User: The target is the Asp23/Gls24 family envelope stress response protein from Clostridium sp. 'deep sea'.
Target sequence: MIVQNDLGNIVVSDEVIAQLSGNAAVESYGIVGMCSRSKLKDSIVELLGSDNISRGVEVHSQGDAVDIDLYVIVAYGIRVSEVAHNIMSKVKYIIESIVGIEVNSVNINVEGVRDK
Starting binder sequence: MIYYLRIKKTDKKRPSLSLSLDKNGNLIITLFIGGIEIEYEVEYDDEVYEVFDEVDEIFNEYLKKQ

The two are predicted to dock like this:
Amino acid sequence: MIVQNDLGNIVVSDEVIAQLSGNAAVESYGIVGMCSRSKLKDSIVELLGSDNISRGVEVHSQGDAVDIDLYVIVAYGIRVSEVAHNIMSKVKYIIESIVGIEVNSVNINVEGVRDK
Amino acid sequence: MIYYLRIKKTDKKRPSLSLSLDKNGNLIITLFIGGIEIEYEVEYDDEVYEVFDEVDEIFNEYLKKQ
Repeated sequence: MIVQNDLGNIVVSDEVIAQLSGNAAVESYGIVGMCSRSKLKDSIVELLGSDNISRGVEVHSQGDAVDIDLYVIVAYGIRVSEVAHNIMSKVKYIIESIVGIEVNSVNINVEGVRDK
Repeated sequence: MIYYLRIKKTDKKRPSLSLSLDKNGNLIITLFIGGIEIEYEVEYDDEVYEVFDEVDEIFNEYLKKQ
């Protein structure tokens, strides 16, 4: 993704945004980890290893901003909607403050629930 | 609180929950259970946590019965 500012063009890879977003998400209370969007089958969701967290994040350009889609697995017994909303706020804050890119939307997709 | 509710059939079999919040404060919560998609369009305000409670209750009750 290319971000233009007063100093010229800054190239920010979608991978950097995905890594930052994924790391923010897995640090949140109640999150077991990320899961891959690619090769999803209806009945099987695999937990991503710590080195592959970014594969659970999709980044889409929306003009001068980005849409960020996260795919997560949560623990049993948590308040899923509240945890998801807290992740959305954390991700937006981190991307806007560290990368300097406006976040148009954050979408949290809870695709599984685990004991871990 | 002002919201819109939409229910339709879905091919998605796996129970899941999606939340989408844009920069204008438009919140959409989508619940996928039992071959049904339930979409809540919610105005983000102090009453949003009542919607969260309802959605979480439905989702967790379905998971217990799987």
Every structure here is a model, and every effect on binding comes from a computed score of the interface, not from an experiment. The starting design is the first baseline. Take Arg14Asp with Lys23Leu, both in binder loops. Arg14 forms a salt bridge with the target's Glu111, hydrogen-bonds to the backbone of Asp42 and lies against Val45. Lys23 forms a salt bridge with the target's Glu102 and pairs backbone to backbone with Asn104. What happens?

Advisor: Computed binding goes down sharply, and the baseline stays as it is. The model no longer settles on a definite way of docking, so there are no new contacts to read. A likely reason is charge: both edits remove a positive side chain that faces a target glutamate, and Asp14 puts a negative one in its place. The two edits can't be separated.

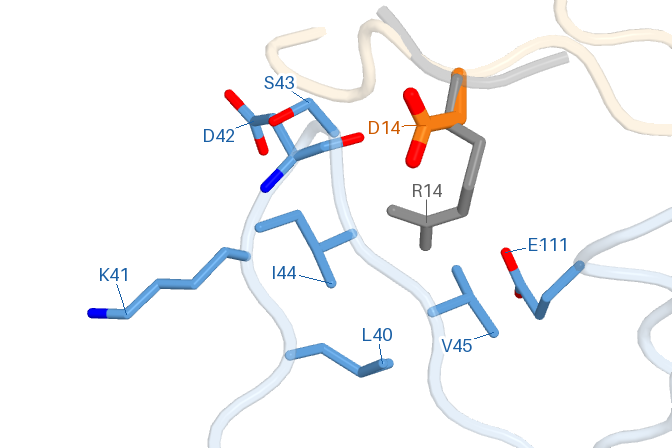
Arg14Asp near the target's Asp42, Val45 and Glu111, with the variant laid onto the earlier pose; the old side chain is gray, the new one orange and the target's residues blue. Here and below, any dashes link polar atoms that lie close in one sampled model; the text follows the consensus of the predictions, so the two can differ.

User: Next, Ser16Lys with Leu19Phe, both on the binder's second strand. Ser16 rests on the target's Glu111. Leu19 packs against Ser81, Ala84 and Met88, and its backbone pairs with that of Ile108.

Advisor: This pair is expected to help, and both edits are carried forward. Phe19 keeps the old contacts and adds Val80 and Ile108, while Lys16 makes only slight contact with Val110. There is a cost nearby, as Lys12 loses its salt bridge with Glu111 and Arg14 lets go of Asp42 and Val45. The gain probably owes something to the larger aromatic side chain covering more of a mostly nonpolar patch, though Lys16 arrives with it.

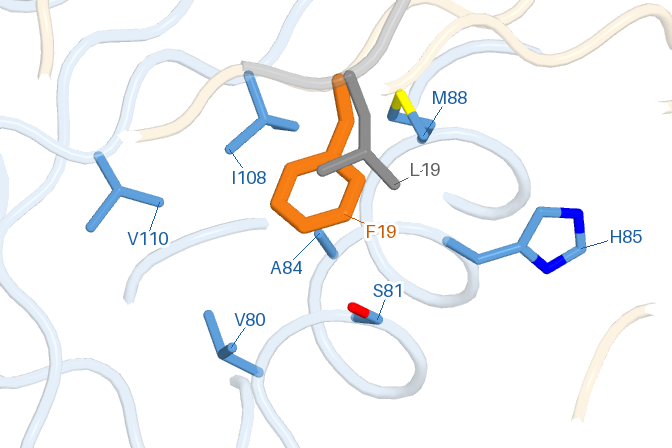
Leu19Phe beside the target's Val80, Ala84, Met88 and Ile108.

User: Now Met1Gly, at the binder's loose N-terminus. Met1 has no lasting contact with the target. Does it matter?

Advisor: Computed binding goes up, so Gly1 joins the baseline. Gly1 touches nothing on the target either. The changes are on the second strand: Lys16 now packs on Asn109 and forms a salt bridge with Glu111, and Ser18 hydrogen-bonds to Asn109 instead of packing on it, while Pro15 loses its contact there. How a change at residue 1 would bring this about is not something the contacts explain.

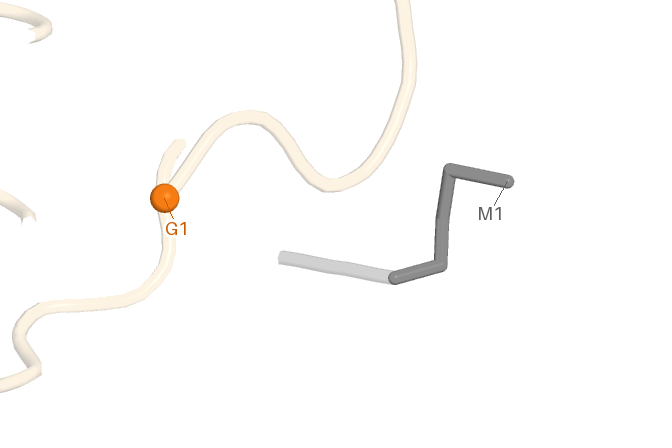
Met1Gly at the binder's N-terminus, with the old binder laid onto the new pose and no target residue close enough to draw.

User: Back on the second strand, try Leu17Ala with Ser18Gln. Leu17 packs on the target's Val80 and Val110 and pairs with Val110 through its backbone. Ser18 hydrogen-bonds to Asn109.

Advisor: Computed binding barely moves, and the baseline stands. Ala17 gives up Val80 but keeps Val110, including the backbone pairing, and Gln18 keeps the hydrogen bond to Asn109. The variant may be tolerated because backbone pairing doesn't depend on a large side chain, and because glutamine, like serine, can hydrogen-bond.

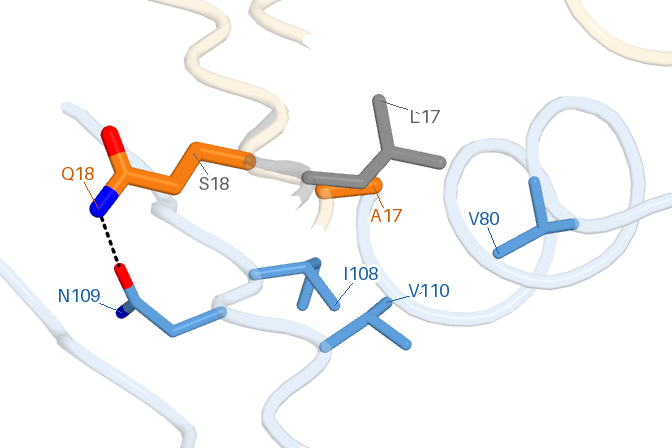
Leu17Ala and Ser18Gln beside the target's Val80, Asn109 and Val110.

User: What about Tyr44Asn with Phe52Lys? Tyr44, in a loop, packs on the target's His85. Phe52, on the helix, packs on Ser81, Glu82 and His85.

Advisor: The variant is expected to hurt badly, and neither edit is kept. Asn44 has no lasting contact. Lys52 still lies against all three residues and even hydrogen-bonds to His85, so a simple tally of contacts doesn't account for the size of the drop. One plausible factor is that two aromatic side chains near His85 are lost at once. Asp56 also loses its hydrogen bond to the backbone of Val80.

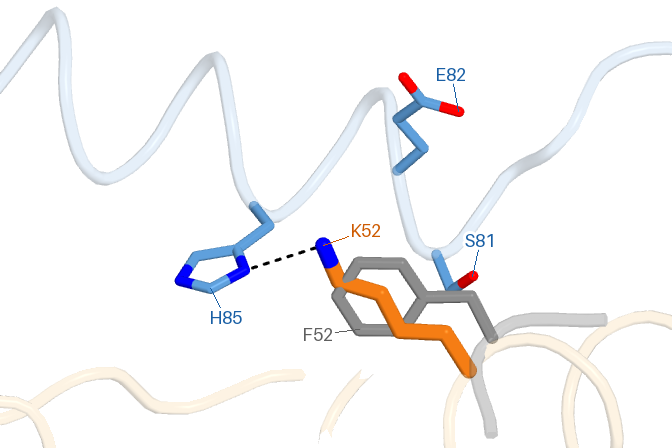
Phe52Lys beside the target's Ser81, Glu82 and His85.

User: Then Leu27Tyr with Asp53Gln. Leu27, on the third strand, packs on the target's His85. Asp53, on the helix, makes slight contact with Arg79.

Advisor: Computed binding falls a long way, and the baseline is unchanged. Tyr27 reaches both His85 and Met88, so it gains contact, while Gln53 touches nothing steadily. Glutamine has no charge to attract Arg79, which may be part of the loss, but the lost contact was slight and the pair doesn't show which edit does the damage.

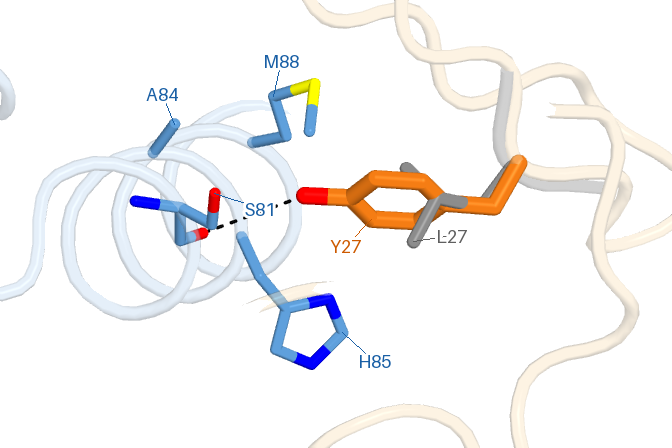
Leu27Tyr beside the target's Ser81, Ala84, His85 and Met88.

User: Consider Lys16Arg with Phe19His. Lys16 packs on the target's Asn109 and Glu111 and has a salt bridge with Glu111. Phe19 packs on Val80, Ser81, Ala84, Met88, Ile108 and Val110.

Advisor: There is no real change in computed binding, and the baseline keeps Lys16 and Phe19. Arg16 holds on to Glu111 and Asn109, though it sits near the target's Arg37, a like charge. His19 loses packing on Val80, Ile108 and Val110 but gains a hydrogen bond to Ser81. That polar contact may make up for some of the lost nonpolar packing.

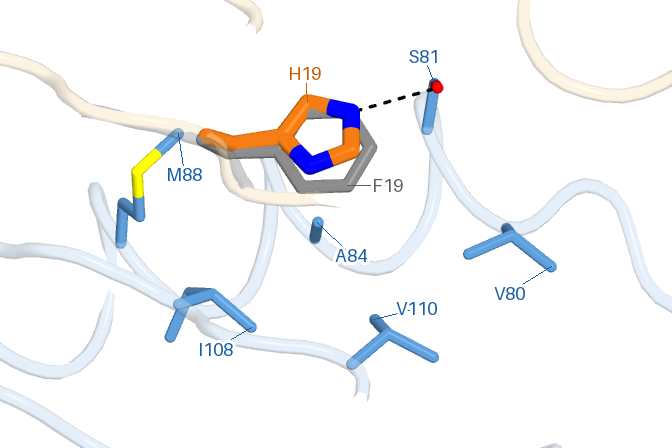
Phe19His beside the target's Val80, Ser81, Met88 and Ile108.

User: Try the two loop positions again, with Arg14Leu and Lys23Arg. In this baseline Arg14 only grazes the target's Val45 and Glu111. Lys23 packs on Asn104 and pairs with its backbone.

Advisor: Computed binding stays level, and neither edit is carried forward. Leu14 has no lasting contact. Arg23 keeps the Asn104 contacts, adds a hydrogen bond there and forms a salt bridge with Glu102. Elsewhere, Lys16 loses its salt bridge with Glu111. Arginine keeps the positive charge that suits Glu102, which may help to balance the losses.

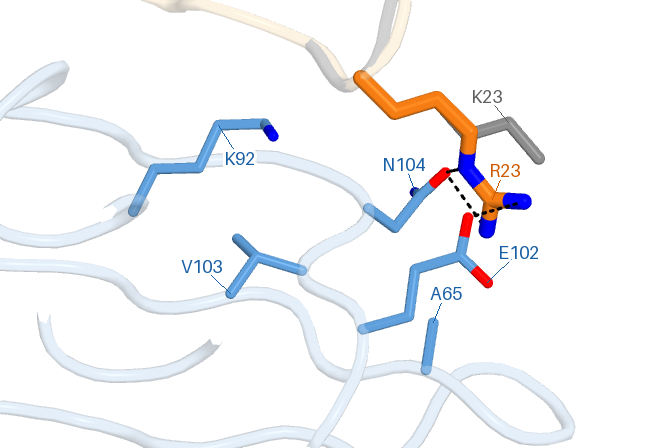
Lys23Arg beside the target's Glu102, Val103 and Asn104.

User: Leu17Ala again, now with Phe59Trp. Leu17 still packs on the target's Val80 and Val110. Phe59, on the helix, packs on Val110 and Val113.

Advisor: Computed binding goes up, and both edits enter the baseline. Ala17 keeps its backbone pairing and its packing on Val110. Trp59 keeps both valines and adds Val80, the residue that Ala17 gives up. The bigger aromatic side chain probably covers more nonpolar surface. Leu17Ala made little difference when paired with Ser18Gln, which hints that Trp59 matters more, but no variant tests it alone.

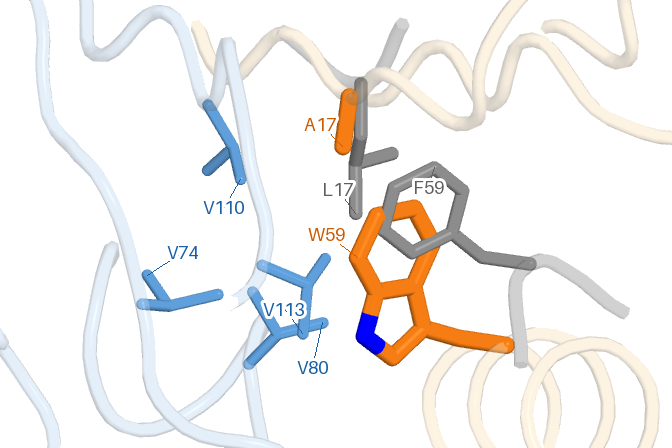
Leu17Ala and Phe59Trp beside the target's Val80, Val110 and Val113.

User: Further along the helix, take Val55Thr with Asn60Phe. Val55 packs on the target's Ser81. Asn60 packs on Gly77 and hydrogen-bonds to the backbone of Ile78.

Advisor: This one is expected to hurt severely, so the baseline is kept. The predicted docking becomes too uncertain to give any contacts for either new residue. Phenylalanine's side chain is larger than asparagine's and can't replace its hydrogen bond to Ile78, a likely part of the problem, though Thr55 may contribute.

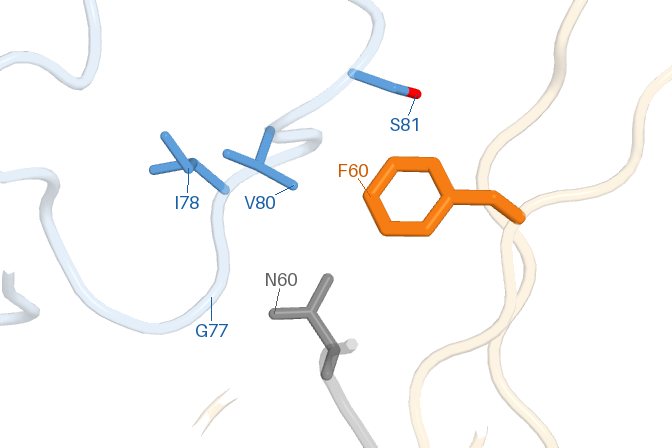
Asn60Phe near the target's Gly77 and Ile78, with the variant laid onto the earlier pose.

User: And Arg14Tyr with Leu27Ala? Arg14 now has a salt bridge with the target's Glu111, hydrogen bonds to the backbone of Asp42 and Glu111, and packing on Val45. Leu27 only brushes Met88.

Advisor: The prediction is close to neutral, and the baseline doesn't change. Tyr14 packs on Asp42 alone, and Ala27 touches nothing steadily. Meanwhile the binder's Asp11 forms a salt bridge with the target's Lys41, and Lys23 forms one with Glu102. These new charge pairs may offset what Arg14 gives up.

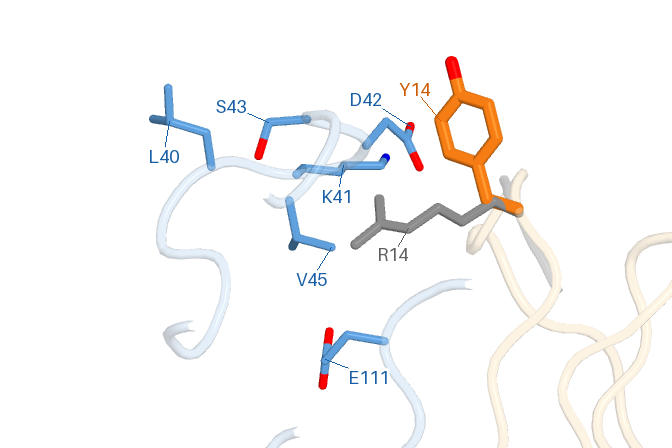
Arg14Tyr beside the target's Lys41, Asp42, Val45 and Glu111.

User: Now Asp56Leu with Asn60His, on the helix. Asp56 hydrogen-bonds to the target's Ser81 and to the backbone of Val80 and Ser81, and also packs on Arg79. Asn60 has the same Gly77 and Ile78 contacts as before.

Advisor: Computed binding drops steeply, and both original residues stay. Again the model finds no dependable docked arrangement, so the new side chains have no contacts to report. Leucine can't hydrogen-bond through its side chain or offer a negative charge to Arg79, which probably costs a good deal. How much His60 adds to the harm is unknown.

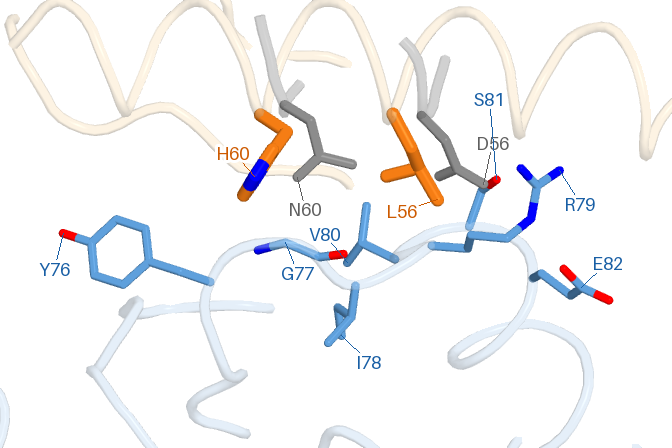
Asp56Leu and Asn60His near the target's Gly77, Ile78, Arg79 and Ser81, with the variant laid onto the earlier pose.

User: Next, Leu27Phe with Leu63Ser. Leu27 still barely meets the target's Met88. Leu63, near the end of the helix, packs on Tyr76 and Val113.

Advisor: Computed binding goes down, clearly but less drastically, and the baseline holds. Phe27 packs on His85 and Met88, while Ser63 keeps only a trace of contact with Tyr76 and Val113. Serine is small and polar, a poor substitute for leucine against Val113, and that may outweigh what Phe27 gains.

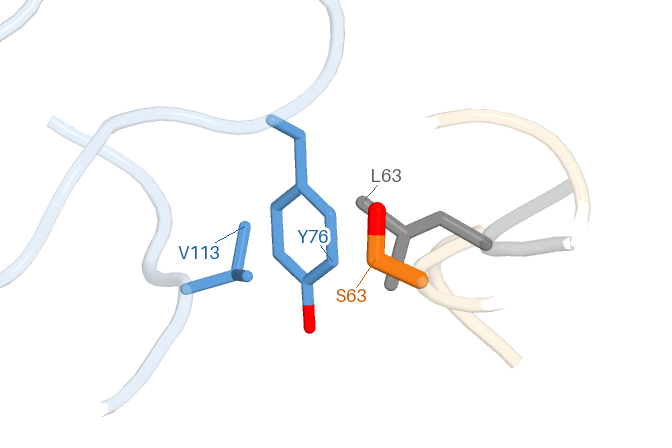
Leu63Ser beside the target's Tyr76 and Val113.

User: Tyr4Lys with Phe52His, then. Tyr4, on the first strand, has no lasting contact with the target. Phe52 packs on Ser81, Glu82 and His85, and its backbone hydrogen-bonds to Ser81.

Advisor: The pair is expected to help, and both edits are carried forward. Lys4 still touches nothing. His52 packs on the same three residues and hydrogen-bonds to Ser81 and His85. Histidine is aromatic and can also hydrogen-bond, which may suit this mixed patch better than phenylalanine, although Lys4 could have some effect away from the interface.

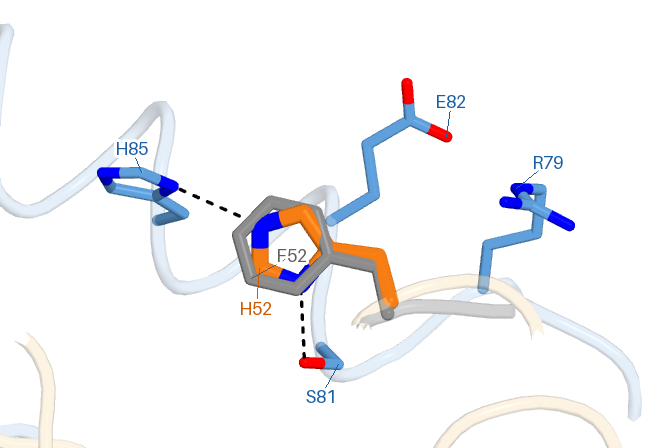
Phe52His beside the target's Ser81, Glu82 and His85.

User: How about Ile28Thr with Val55Ala? Ile28, on the third strand, has no lasting contact. Val55 packs on the target's Ser81.

Advisor: Computed binding is about the same, and the baseline remains. Thr28 makes no contact and Ala55 only just meets Ser81. Ser18 regains a hydrogen bond to Asn109, while Leu21 loses its packing on His85. The small contact at 55 seems to be worth little.

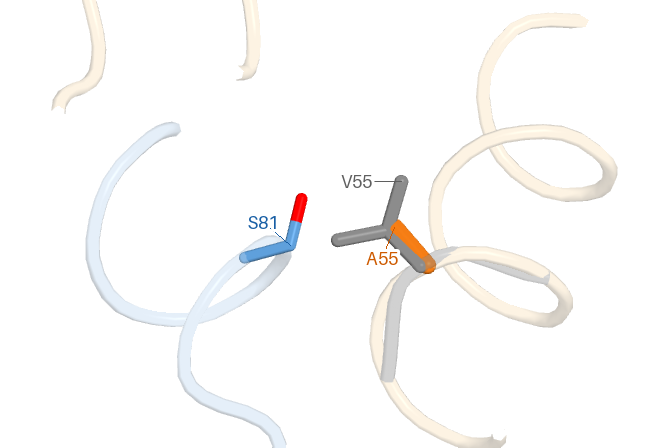
Val55Ala beside the target's Ser81.

User: Val48Lys, on its own? Val48 is on the helix and packs on the target's His85.

Advisor: It makes next to no difference, and Val48 stays. Lys48 has no lasting contact, so the packing on His85 is lost without a visible penalty. Since this edit stands alone, the inference is fairly direct: that contact adds little to predicted binding.

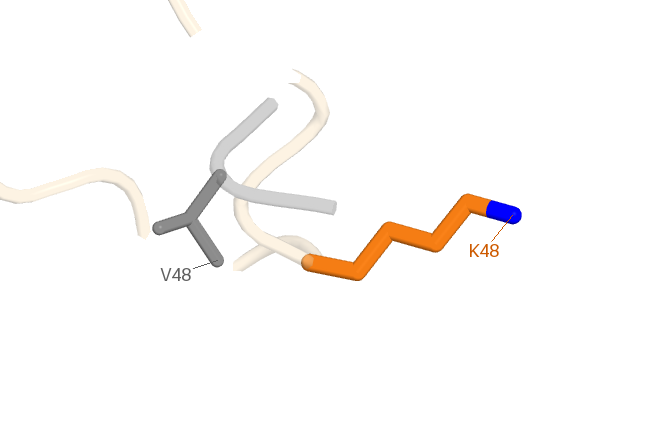
Val48Lys on the binder's helix, with the old binder laid onto the new pose and no target residue close enough to draw.

User: And Glu47Asp with Tyr49Asp, where the loop meets the helix? Neither old residue has a steady contact with the target.

Advisor: Computed binding holds steady, and the baseline is kept. Neither Asp47 nor Asp49 makes a steady contact, which fits a neutral result.

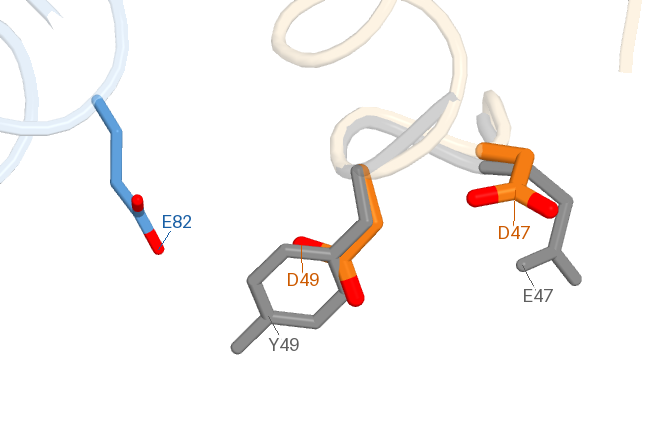
Glu47Asp and Tyr49Asp, with the target's Glu82 nearby.

User: So which design comes out best?

Advisor: The baseline that includes Tyr4Lys and Phe52His. It carries Met1Gly, Tyr4Lys, Ser16Lys, Leu17Ala, Leu19Phe, Phe52His and Phe59Trp, and its computed binding is far better than the starting design's.
Final binder sequence: GIYKLRIKKTDKKRPKASFSLDKNGNLIITLFIGGIEIEYEVEYDDEVYEVHDEVDEIWNEYLKKQ

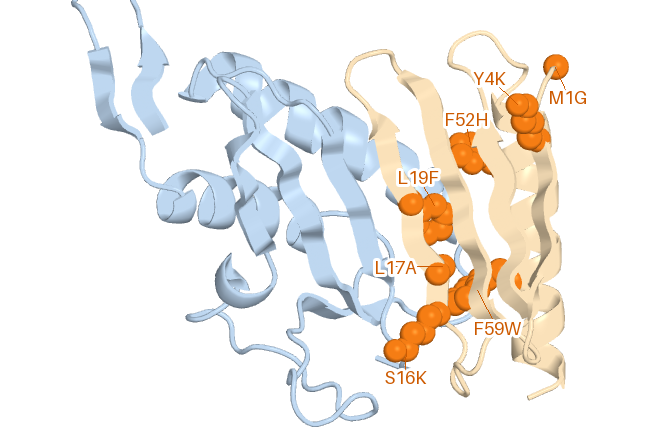
The whole final complex, with the target pale blue, the binder pale orange and the side chains that differ from the start shown as orange spheres.

User: What does this target want from a binder?

Advisor: The predictions favor a strand and a helix working together. On the strand, residues 17, 19 and 21 pair by backbone with the target's Val110, Ile108 and Val106. Position 19 favors an aromatic side chain over Ser81, Ala84 and Met88; Phe and His score alike there. Position 17 can be as small as Ala, at least with Trp59 nearby. Lys or Arg suits position 16, facing Glu111, and position 23, near Glu102.

On the helix, keep Asp56 for its hydrogen bonds around Val80 and Ser81, and Asn60 for the backbone of Ile78. Variants that replace either fare very badly, though always as part of a pair. Asp53, facing Arg79, also looks worth keeping. Position 52 favors His, which can both stack and hydrogen-bond near Ser81 and His85. Trp59 and Leu63 give the nonpolar cover that Val110 and Val113 call for.

Avoid a negative charge at 14, near Asp42 and Glu111; Leu and Tyr are tolerated there. Be wary of Lys at 52, of a small polar residue at 63, and of larger aromatics at 27, where extra contact brings no predicted gain. All of these warnings come from paired edits, so they are leads, not rules. Positions 48 and 55 look more forgiving: Lys48 and Ala55 are both close to neutral.